Interviewer: How does an antibody Fv cover a surface where greasy side chains lie close to lysines, an arginine and glutamates? That is the problem at this site on RelE, an addiction module toxin from Pasteurellaceae.

The target sequence is MQKIFKTKAFEKFARKAQISDEILLEAIYRANQGLIDADLGHFIIKQRIATNGRGRSGSYRMIIFYQINNRSYFVAGFAKNQQENLSAAEFIALKALSKIYQQLTDDELNLLLQNNKLIEIKQEISDDE

The starting Fv is VH: EVQLVESGGGLVQPGGSLRLSCAASGFVSKDAVMNWVRQAPGKGLEWVGEIQTLVKSYTTHYAESVKGRFTISRDDSKNSLYLQMNSLKTEDTAVYYCAREDEDILIVLLGRPPQNPWGQGTTVTVSS VL: DIVMTQTPLSLSVTPGQPASISCKSSQSVTSKVGWTYLNWVLQKPGQSPQRLIYEVSKRDSGVPDRFSGSGSGTDFTLKISRVEAEDVGVYYCMQDFDNTTFGQGTKLEIK

In silico complex, binder last:
Amino acid sequence: MQKIFKTKAFEKFARKAQISDEILLEAIYRANQGLIDADLGHFIIKQRIATNGRGRSGSYRMIIFYQINNRSYFVAGFAKNQQENLSAAEFIALKALSKIYQQLTDDELNLLLQNNKLIEIKQEISDDE
Amino acid sequence: EVQLVESGGGLVQPGGSLRLSCAASGFVSKDAVMNWVRQAPGKGLEWVGEIQTLVKSYTTHYAESVKGRFTISRDDSKNSLYLQMNSLKTEDTAVYYCAREDEDILIVLLGRPPQNPWGQGTTVTVSS
Amino acid sequence: DIVMTQTPLSLSVTPGQPASISCKSSQSVTSKVGWTYLNWVLQKPGQSPQRLIYEVSKRDSGVPDRFSGSGSGTDFTLKISRVEAEDVGVYYCMQDFDNTTFGQGTKLEIK
């Protein structure tokens, strides 16, 4: 089963945007079904989400480091009007950050959890999967 | 160590404009949230605003007292942070500090605690 | 905005004695995942501010262990177990749960 994380900075963004963990999990479940809004390569995907009953087109976009050694990480989010396309410089920065996550050992991951840089999003286990 | 130096303060009339700079020296600054905080004479600290990292598209947030008048920007190639202040009021008279909020994942992996350096401040006086 | 209220606003302490500063927030500064966005900042006379404590109780690098933070909910405390002359200045509690706000400050003086 895939483990799903968010950074502390992403948690603050999500809380201010009123994005629940259930909405984040649905974005991952859609990605697992092949429903990916943008696949940027280098284990980087972009997903759209809706908040507070609004449609997906009227809400937020998220950057996810997706399926790195059976782990996915929510790392950045923004309102749709603030970021339609990544600049070359933004993409270069995201690729560099993704490479760090690709090289994390289990011990390094635990260090990030201990230092409150990551939090695991708990998943409800169901026989329906 | 990262050091921050503010500049660009001075005397300006109400309704005028001024641009502050904050130069970072030492290690890489692009993975940090940058803040402006001000302190009116004899008063406490007041947050002015923040600018996020490049990964978060340099998104900005502002205190209500300055929203619409002040604009924060950054130029990571010059390790510099800017505060453009327009439509200045006497209430904007203060020492302006820049501050770095360290979110660098590599610092954590190397076993260092996060750092939060502040500059020495630059004085803005808005007076007729 | 989240209002941060400090008590006392001024404190005069004999060297070697303890000091305690209270900070109350107008609403919770703890996220649903248990992270509490409460910090303490010191401004020594003639100097720039410096962070002492983050996440309620974690000391920044170089901060002596005579400084300790505690609290939960909306009530937080900074304690100095034995005040030294170098500890004079103004102490601010600060939250960054939402847009950042500071308390009014507590001026610590040596008597």

Designer: Each binder position has to suit its own neighbours. All structures here are predicted, and effects on binding are computed from their interfaces, not measured. H: and L: mark the binder's heavy and light chains, target residues have no prefix, and numbering is sequential along each chain. Each candidate is compared with the template, the best design so far.

Interviewer: What does L:N99W do in CDR-L3?

Designer: It gives a predicted loss, so the template stands. The asparagine hydrogen-bonds to K16 on a target helix, whereas the tryptophan candidate cannot be placed reliably. A bulky ring may be a poor substitute for that small polar partner.

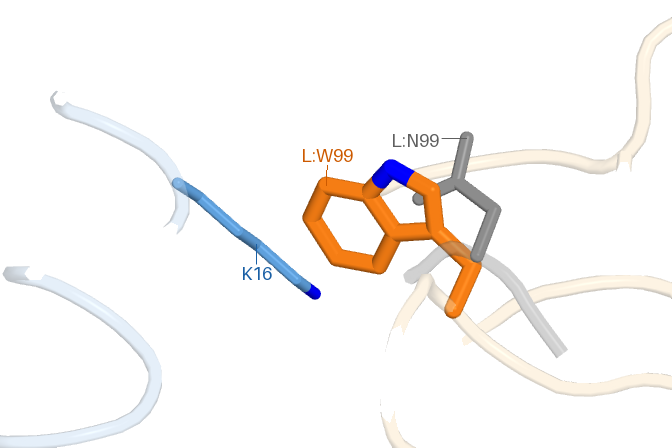
The replacement L:N99W is shown with K16, with the old side chain gray, the new one orange and the target blue. Here and below, any dashes link polar atoms that lie close in one sampled model; the description keeps to bonds found in a majority of the models.

Interviewer: And L:Y37M, in CDR-L1?

Designer: The modelled interaction gets weaker, and tyrosine stays. It lies against K8 and hydrogen-bonds to E11. The new pose is uncertain, but methionine has no comparable polar group to offer either charged residue, which may explain the loss.

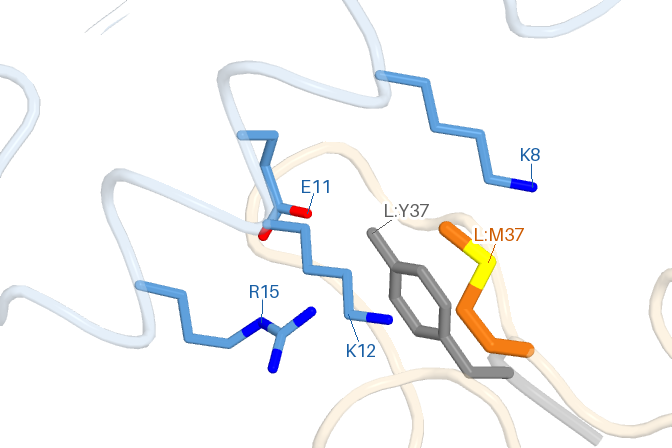
L:Y37M is laid onto the earlier design's pose, beside K8, E11, K12 and R15.

Interviewer: What about L:W35I in the same loop?

Designer: That brings a large predicted gain and becomes the template. Tryptophan rests against K8, N116, L118 and I119, while isoleucine keeps only N116 and I119. Touching less does not itself explain the gain, though a compact, branched hydrophobe may fit this spot more easily than a broad ring.

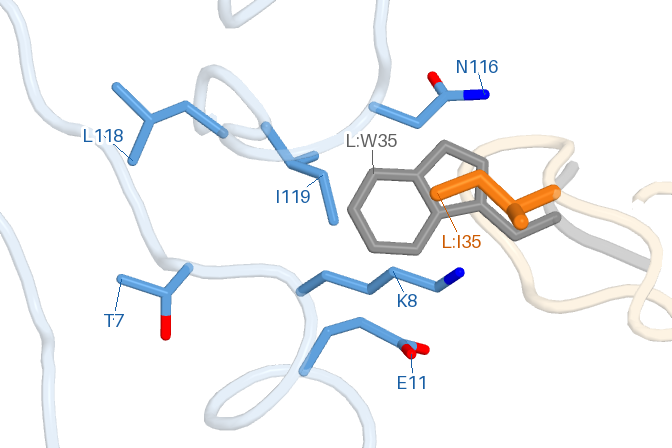
L:W35I appears among T7, K8, E11, N116, L118 and I119.

Interviewer: How does L:E55L fare in CDR-L2?

Designer: The predicted loss is large, so the replacement is dropped. Glutamate forms a salt bridge with K8 and a hydrogen bond with N116. No dependable pose emerges with leucine, but its side chain can make neither bond, a likely source of the cost.

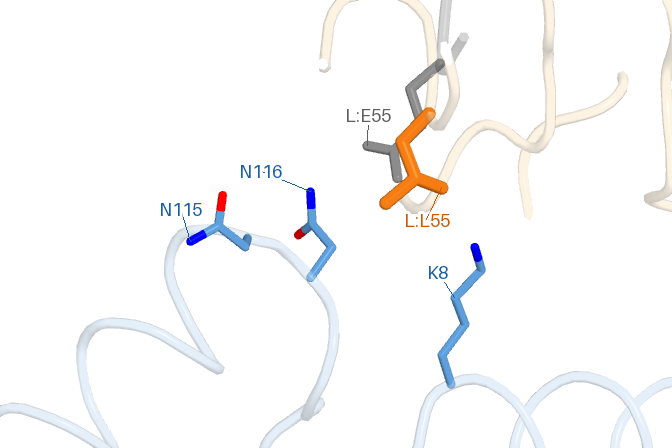
L:E55L is drawn with K8, N115 and N116.

Interviewer: On the heavy chain, what follows from H:I105P?

Designer: The modelled interaction gets much weaker, and the template keeps isoleucine. This CDR-H3 residue nestles against the hydrophobic I100, Y101 and L112. Proline has less reach and constrains the backbone, so it may spoil both packing and loop shape, although its complex is too uncertain to tell.

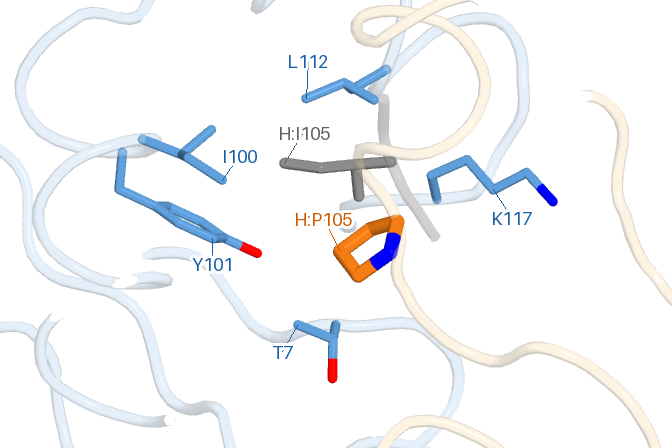
H:I105P is shown with T7, I100, Y101, L112 and K117.

Interviewer: What happens with H:K56N in CDR-H2?

Designer: There is a predicted gain, and this candidate is the new template. Lysine leans on A9, whereas asparagine only grazes A9 and the strand residues V75, A76, G77 and F78. Elsewhere, L:Y37 loses its packing with K8. These contacts offer no clear explanation; perhaps a short, neutral side chain is easier to accommodate beside this uncharged patch.

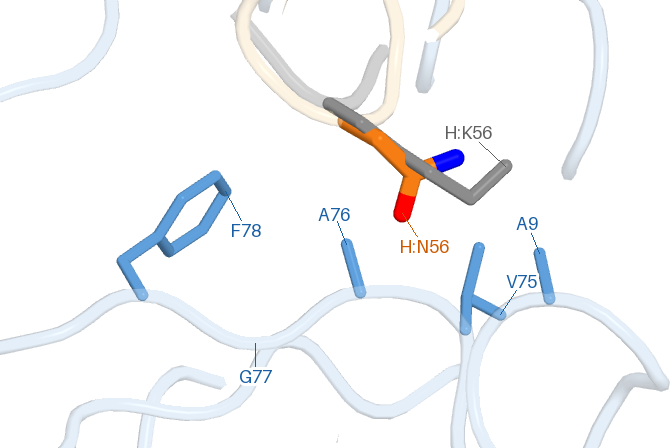
H:K56N sits beside A9, V75, A76, G77 and F78.

Interviewer: Back in CDR-H3, what about H:L109T?

Designer: It produces a large predicted loss and is set aside. Leucine meets L104, E108 and L112, but threonine meets I100 instead. The loop's other contacts shift too: H:I105 loses L112, H:L106 loses I100 and H:V108 loses N115, while H:D104 picks up K8 and K117, and H:I105 picks up L97. I infer that leucine helps seat the whole loop in a way that the smaller, more polar threonine cannot.

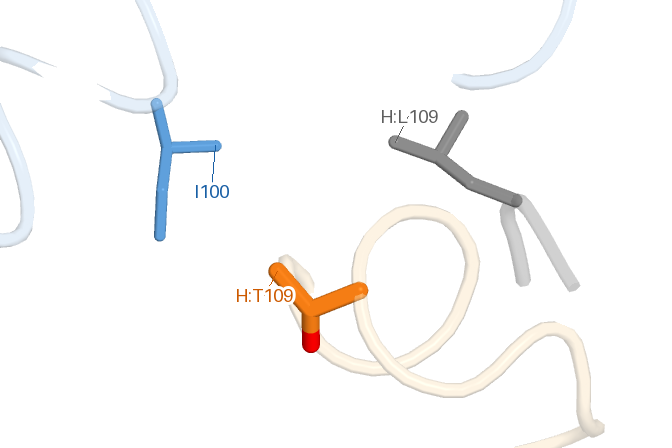
H:L109T is shown near I100, with the old binder laid onto the new pose.

Interviewer: How does H:S57F turn out in CDR-H2?

Designer: The modelled interaction gets stronger, so phenylalanine is carried forward. In the template, serine touches F78 and hydrogen-bonds to E90. The ring gives up that bond but spreads across A76, G77, F78, Q83, L86 and E90, and L:Y37 regains its packing with K8. Covering more surface plausibly outweighs the missing hydrogen bond.

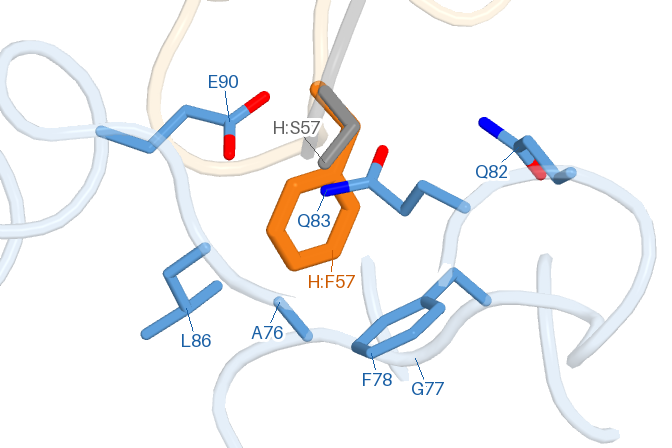
H:S57F appears with A76, G77, F78, Q82, Q83, L86 and E90.

Interviewer: And L:F97L in CDR-L3?

Designer: Predicted binding is about level, and the template is unchanged. Both residues lie against R15 and make a backbone hydrogen bond with it, though L:Y37 loses its K8 packing in this candidate. The aromatic ring seems dispensable here.

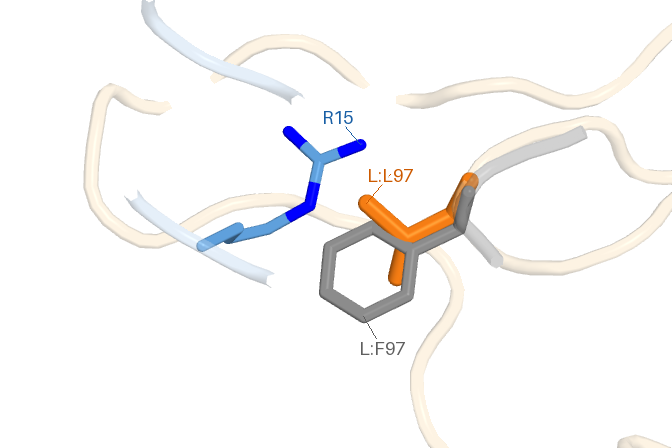
L:F97L is drawn next to R15.

Interviewer: What does L:F97M do at that position?

Designer: The modelled interaction holds steady, so phenylalanine remains. Methionine keeps the backbone hydrogen bond with R15 but not the packing. Taken with the leucine candidate, this suggests that side-chain packing on R15 contributes little.

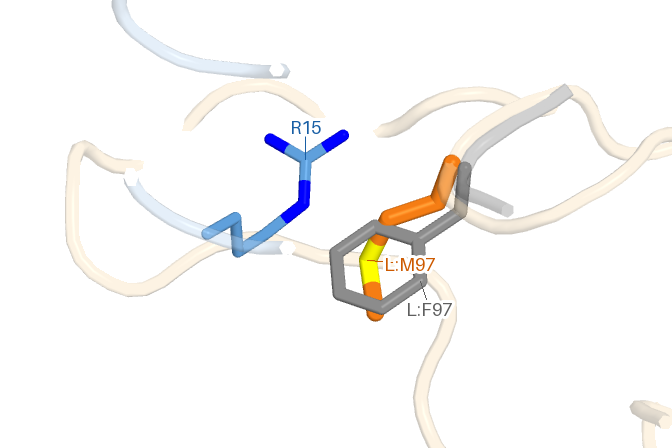
L:F97M is shown beside R15.

Interviewer: Next door, what about L:D96Y?

Designer: There is no appreciable predicted change, and it is not adopted. Aspartate only brushes K12 in this template, and tyrosine brushes K8 and K12. Neither seems engaged enough for charge or size to matter.

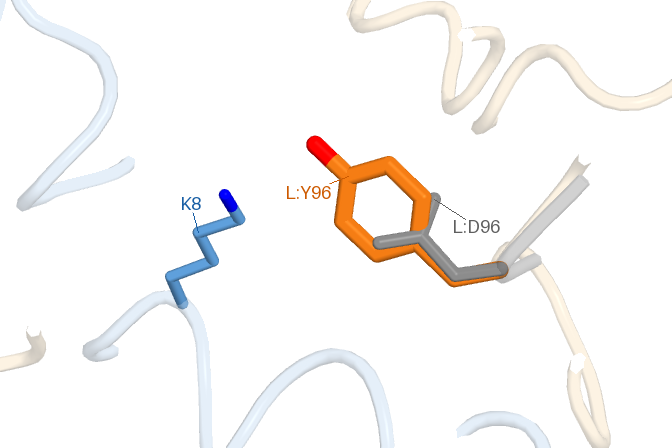
L:D96Y appears with K8.

Interviewer: Returning to CDR-H2, how does H:F57L compare?

Designer: It comes out as a predicted loss, so the ring stays. Leucine retains F78 and E90 but lets go of A76, G77, Q83 and L86. Being hydrophobic is apparently not enough here, and the breadth of phenylalanine probably matters.

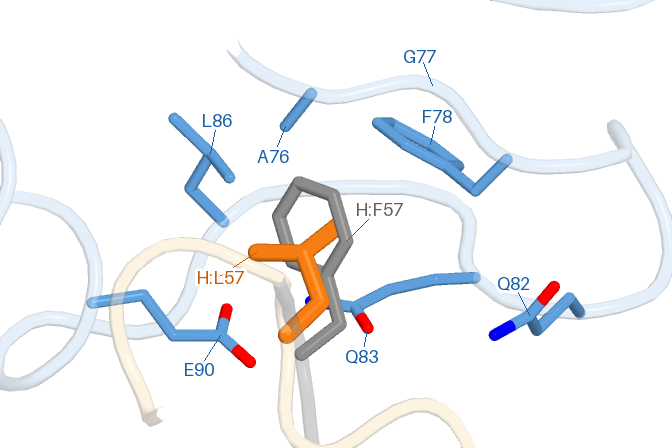
H:F57L is drawn among A76, G77, F78, Q82, Q83, L86 and E90.

Interviewer: What comes of H:Q115E in CDR-H3?

Designer: The prediction hardly moves, and the template stands. Neither glutamine nor glutamate makes a consistent contact with the target, so the added charge has no evident partner.

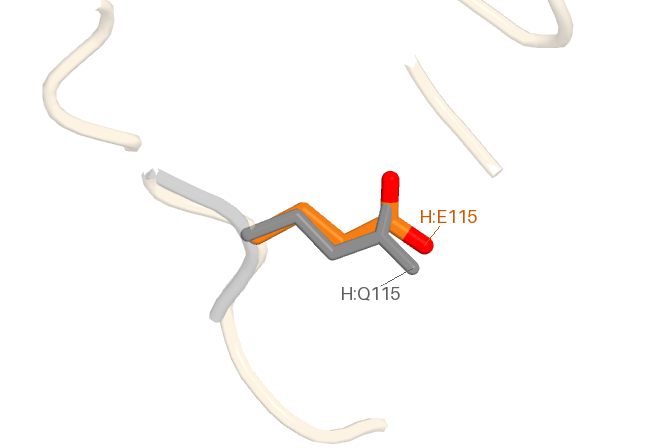
H:Q115E is shown with no target residue close enough to draw.

Interviewer: And H:V33I, in CDR-H1?

Designer: Modelled binding is much the same, so valine is kept. Neither side chain steadily engages the target. The salt bridge from H:E50 to K12 and the packing of H:H61 against K16 both disappear, without an apparent net cost.

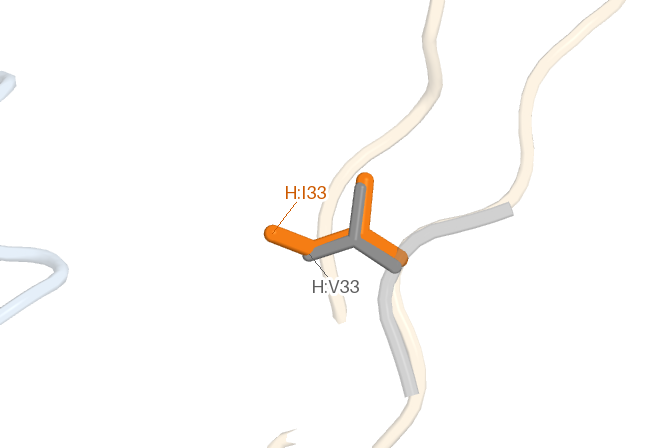
H:V33I appears without target residues, as none lies near enough.

Interviewer: What is the effect of L:K58T in CDR-L2?

Designer: It is essentially neutral in the prediction and is left out. Lysine only skims N116, and threonine has no lasting target contact. So light a touch probably contributes little.

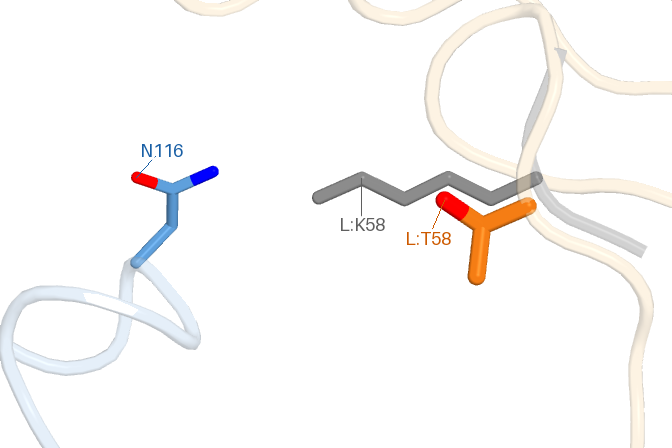
L:K58T is drawn with N116.

Interviewer: How about L:Y37D in CDR-L1?

Designer: The modelled interaction is about as strong as before, so tyrosine stays. Aspartate trades the K8 packing and E11 hydrogen bond for a salt bridge with K8. L:E55 also gains a salt bridge with K8, and L:D98 a backbone hydrogen bond with K12, while H:E50 loses its bridge to K12 and H:H61 its packing with K16. These changes may balance out. The position seems to accept different polar partners for this charged helix, although the loss with methionine comes from an earlier template.

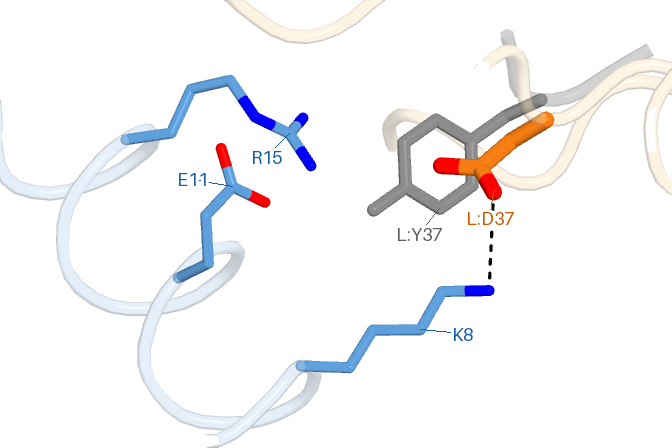
L:Y37D is shown with K8, E11 and R15.

Interviewer: Which design ranks highest overall?

Designer: The one carrying L:W35I+H:K56N+H:S57F, which shows a large predicted gain over the start and has a confidently modelled interface.

Its sequence is VH: EVQLVESGGGLVQPGGSLRLSCAASGFVSKDAVMNWVRQAPGKGLEWVGEIQTLVNFYTTHYAESVKGRFTISRDDSKNSLYLQMNSLKTEDTAVYYCAREDEDILIVLLGRPPQNPWGQGTTVTVSS VL: DIVMTQTPLSLSVTPGQPASISCKSSQSVTSKVGITYLNWVLQKPGQSPQRLIYEVSKRDSGVPDRFSGSGSGTDFTLKISRVEAEDVGVYYCMQDFDNTTFGQGTKLEIK

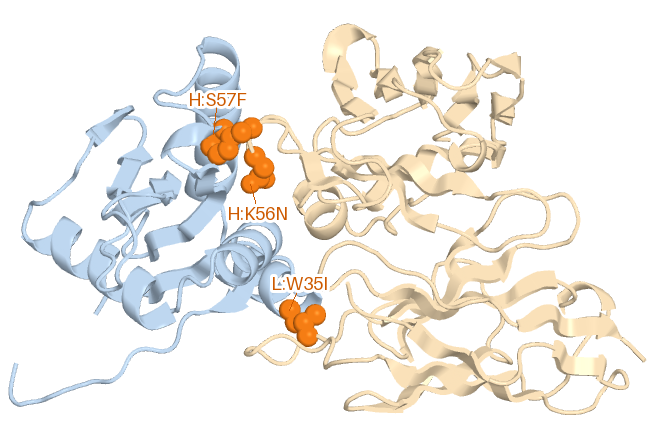
The whole final complex has the target in pale blue, the binder in pale orange and the side chains of L:W35I+H:K56N+H:S57F as orange spheres.

Interviewer: What does this target want from a binder, then?

Designer: The predictions favor hydrophobic packing from the heavy chain. H:I105 and H:L109, alongside H:L106 and H:V108, cover the patch around I100, Y101, L104 and L112. H:L54 and H:V55 lie along the helix around A93, though no replacement tests them. A broad aromatic ring is preferred at H:57, with asparagine over lysine at H:56.

On the light chain, they favor a compact hydrophobe at L:35 and polar partners nearby: glutamate at L:55 for N116 and sometimes K8, asparagine at L:99 for K16, and tyrosine or aspartate at L:37 beside K8. The replacements at L:58, L:96, L:97, H:33 and H:115 make little predicted difference. The predictions argue against swapping those polar partners for greasy side chains, placing tryptophan at L:35, shrinking the ring at H:57, or disturbing the CDR-H3 packing with proline at H:105 or threonine at H:109.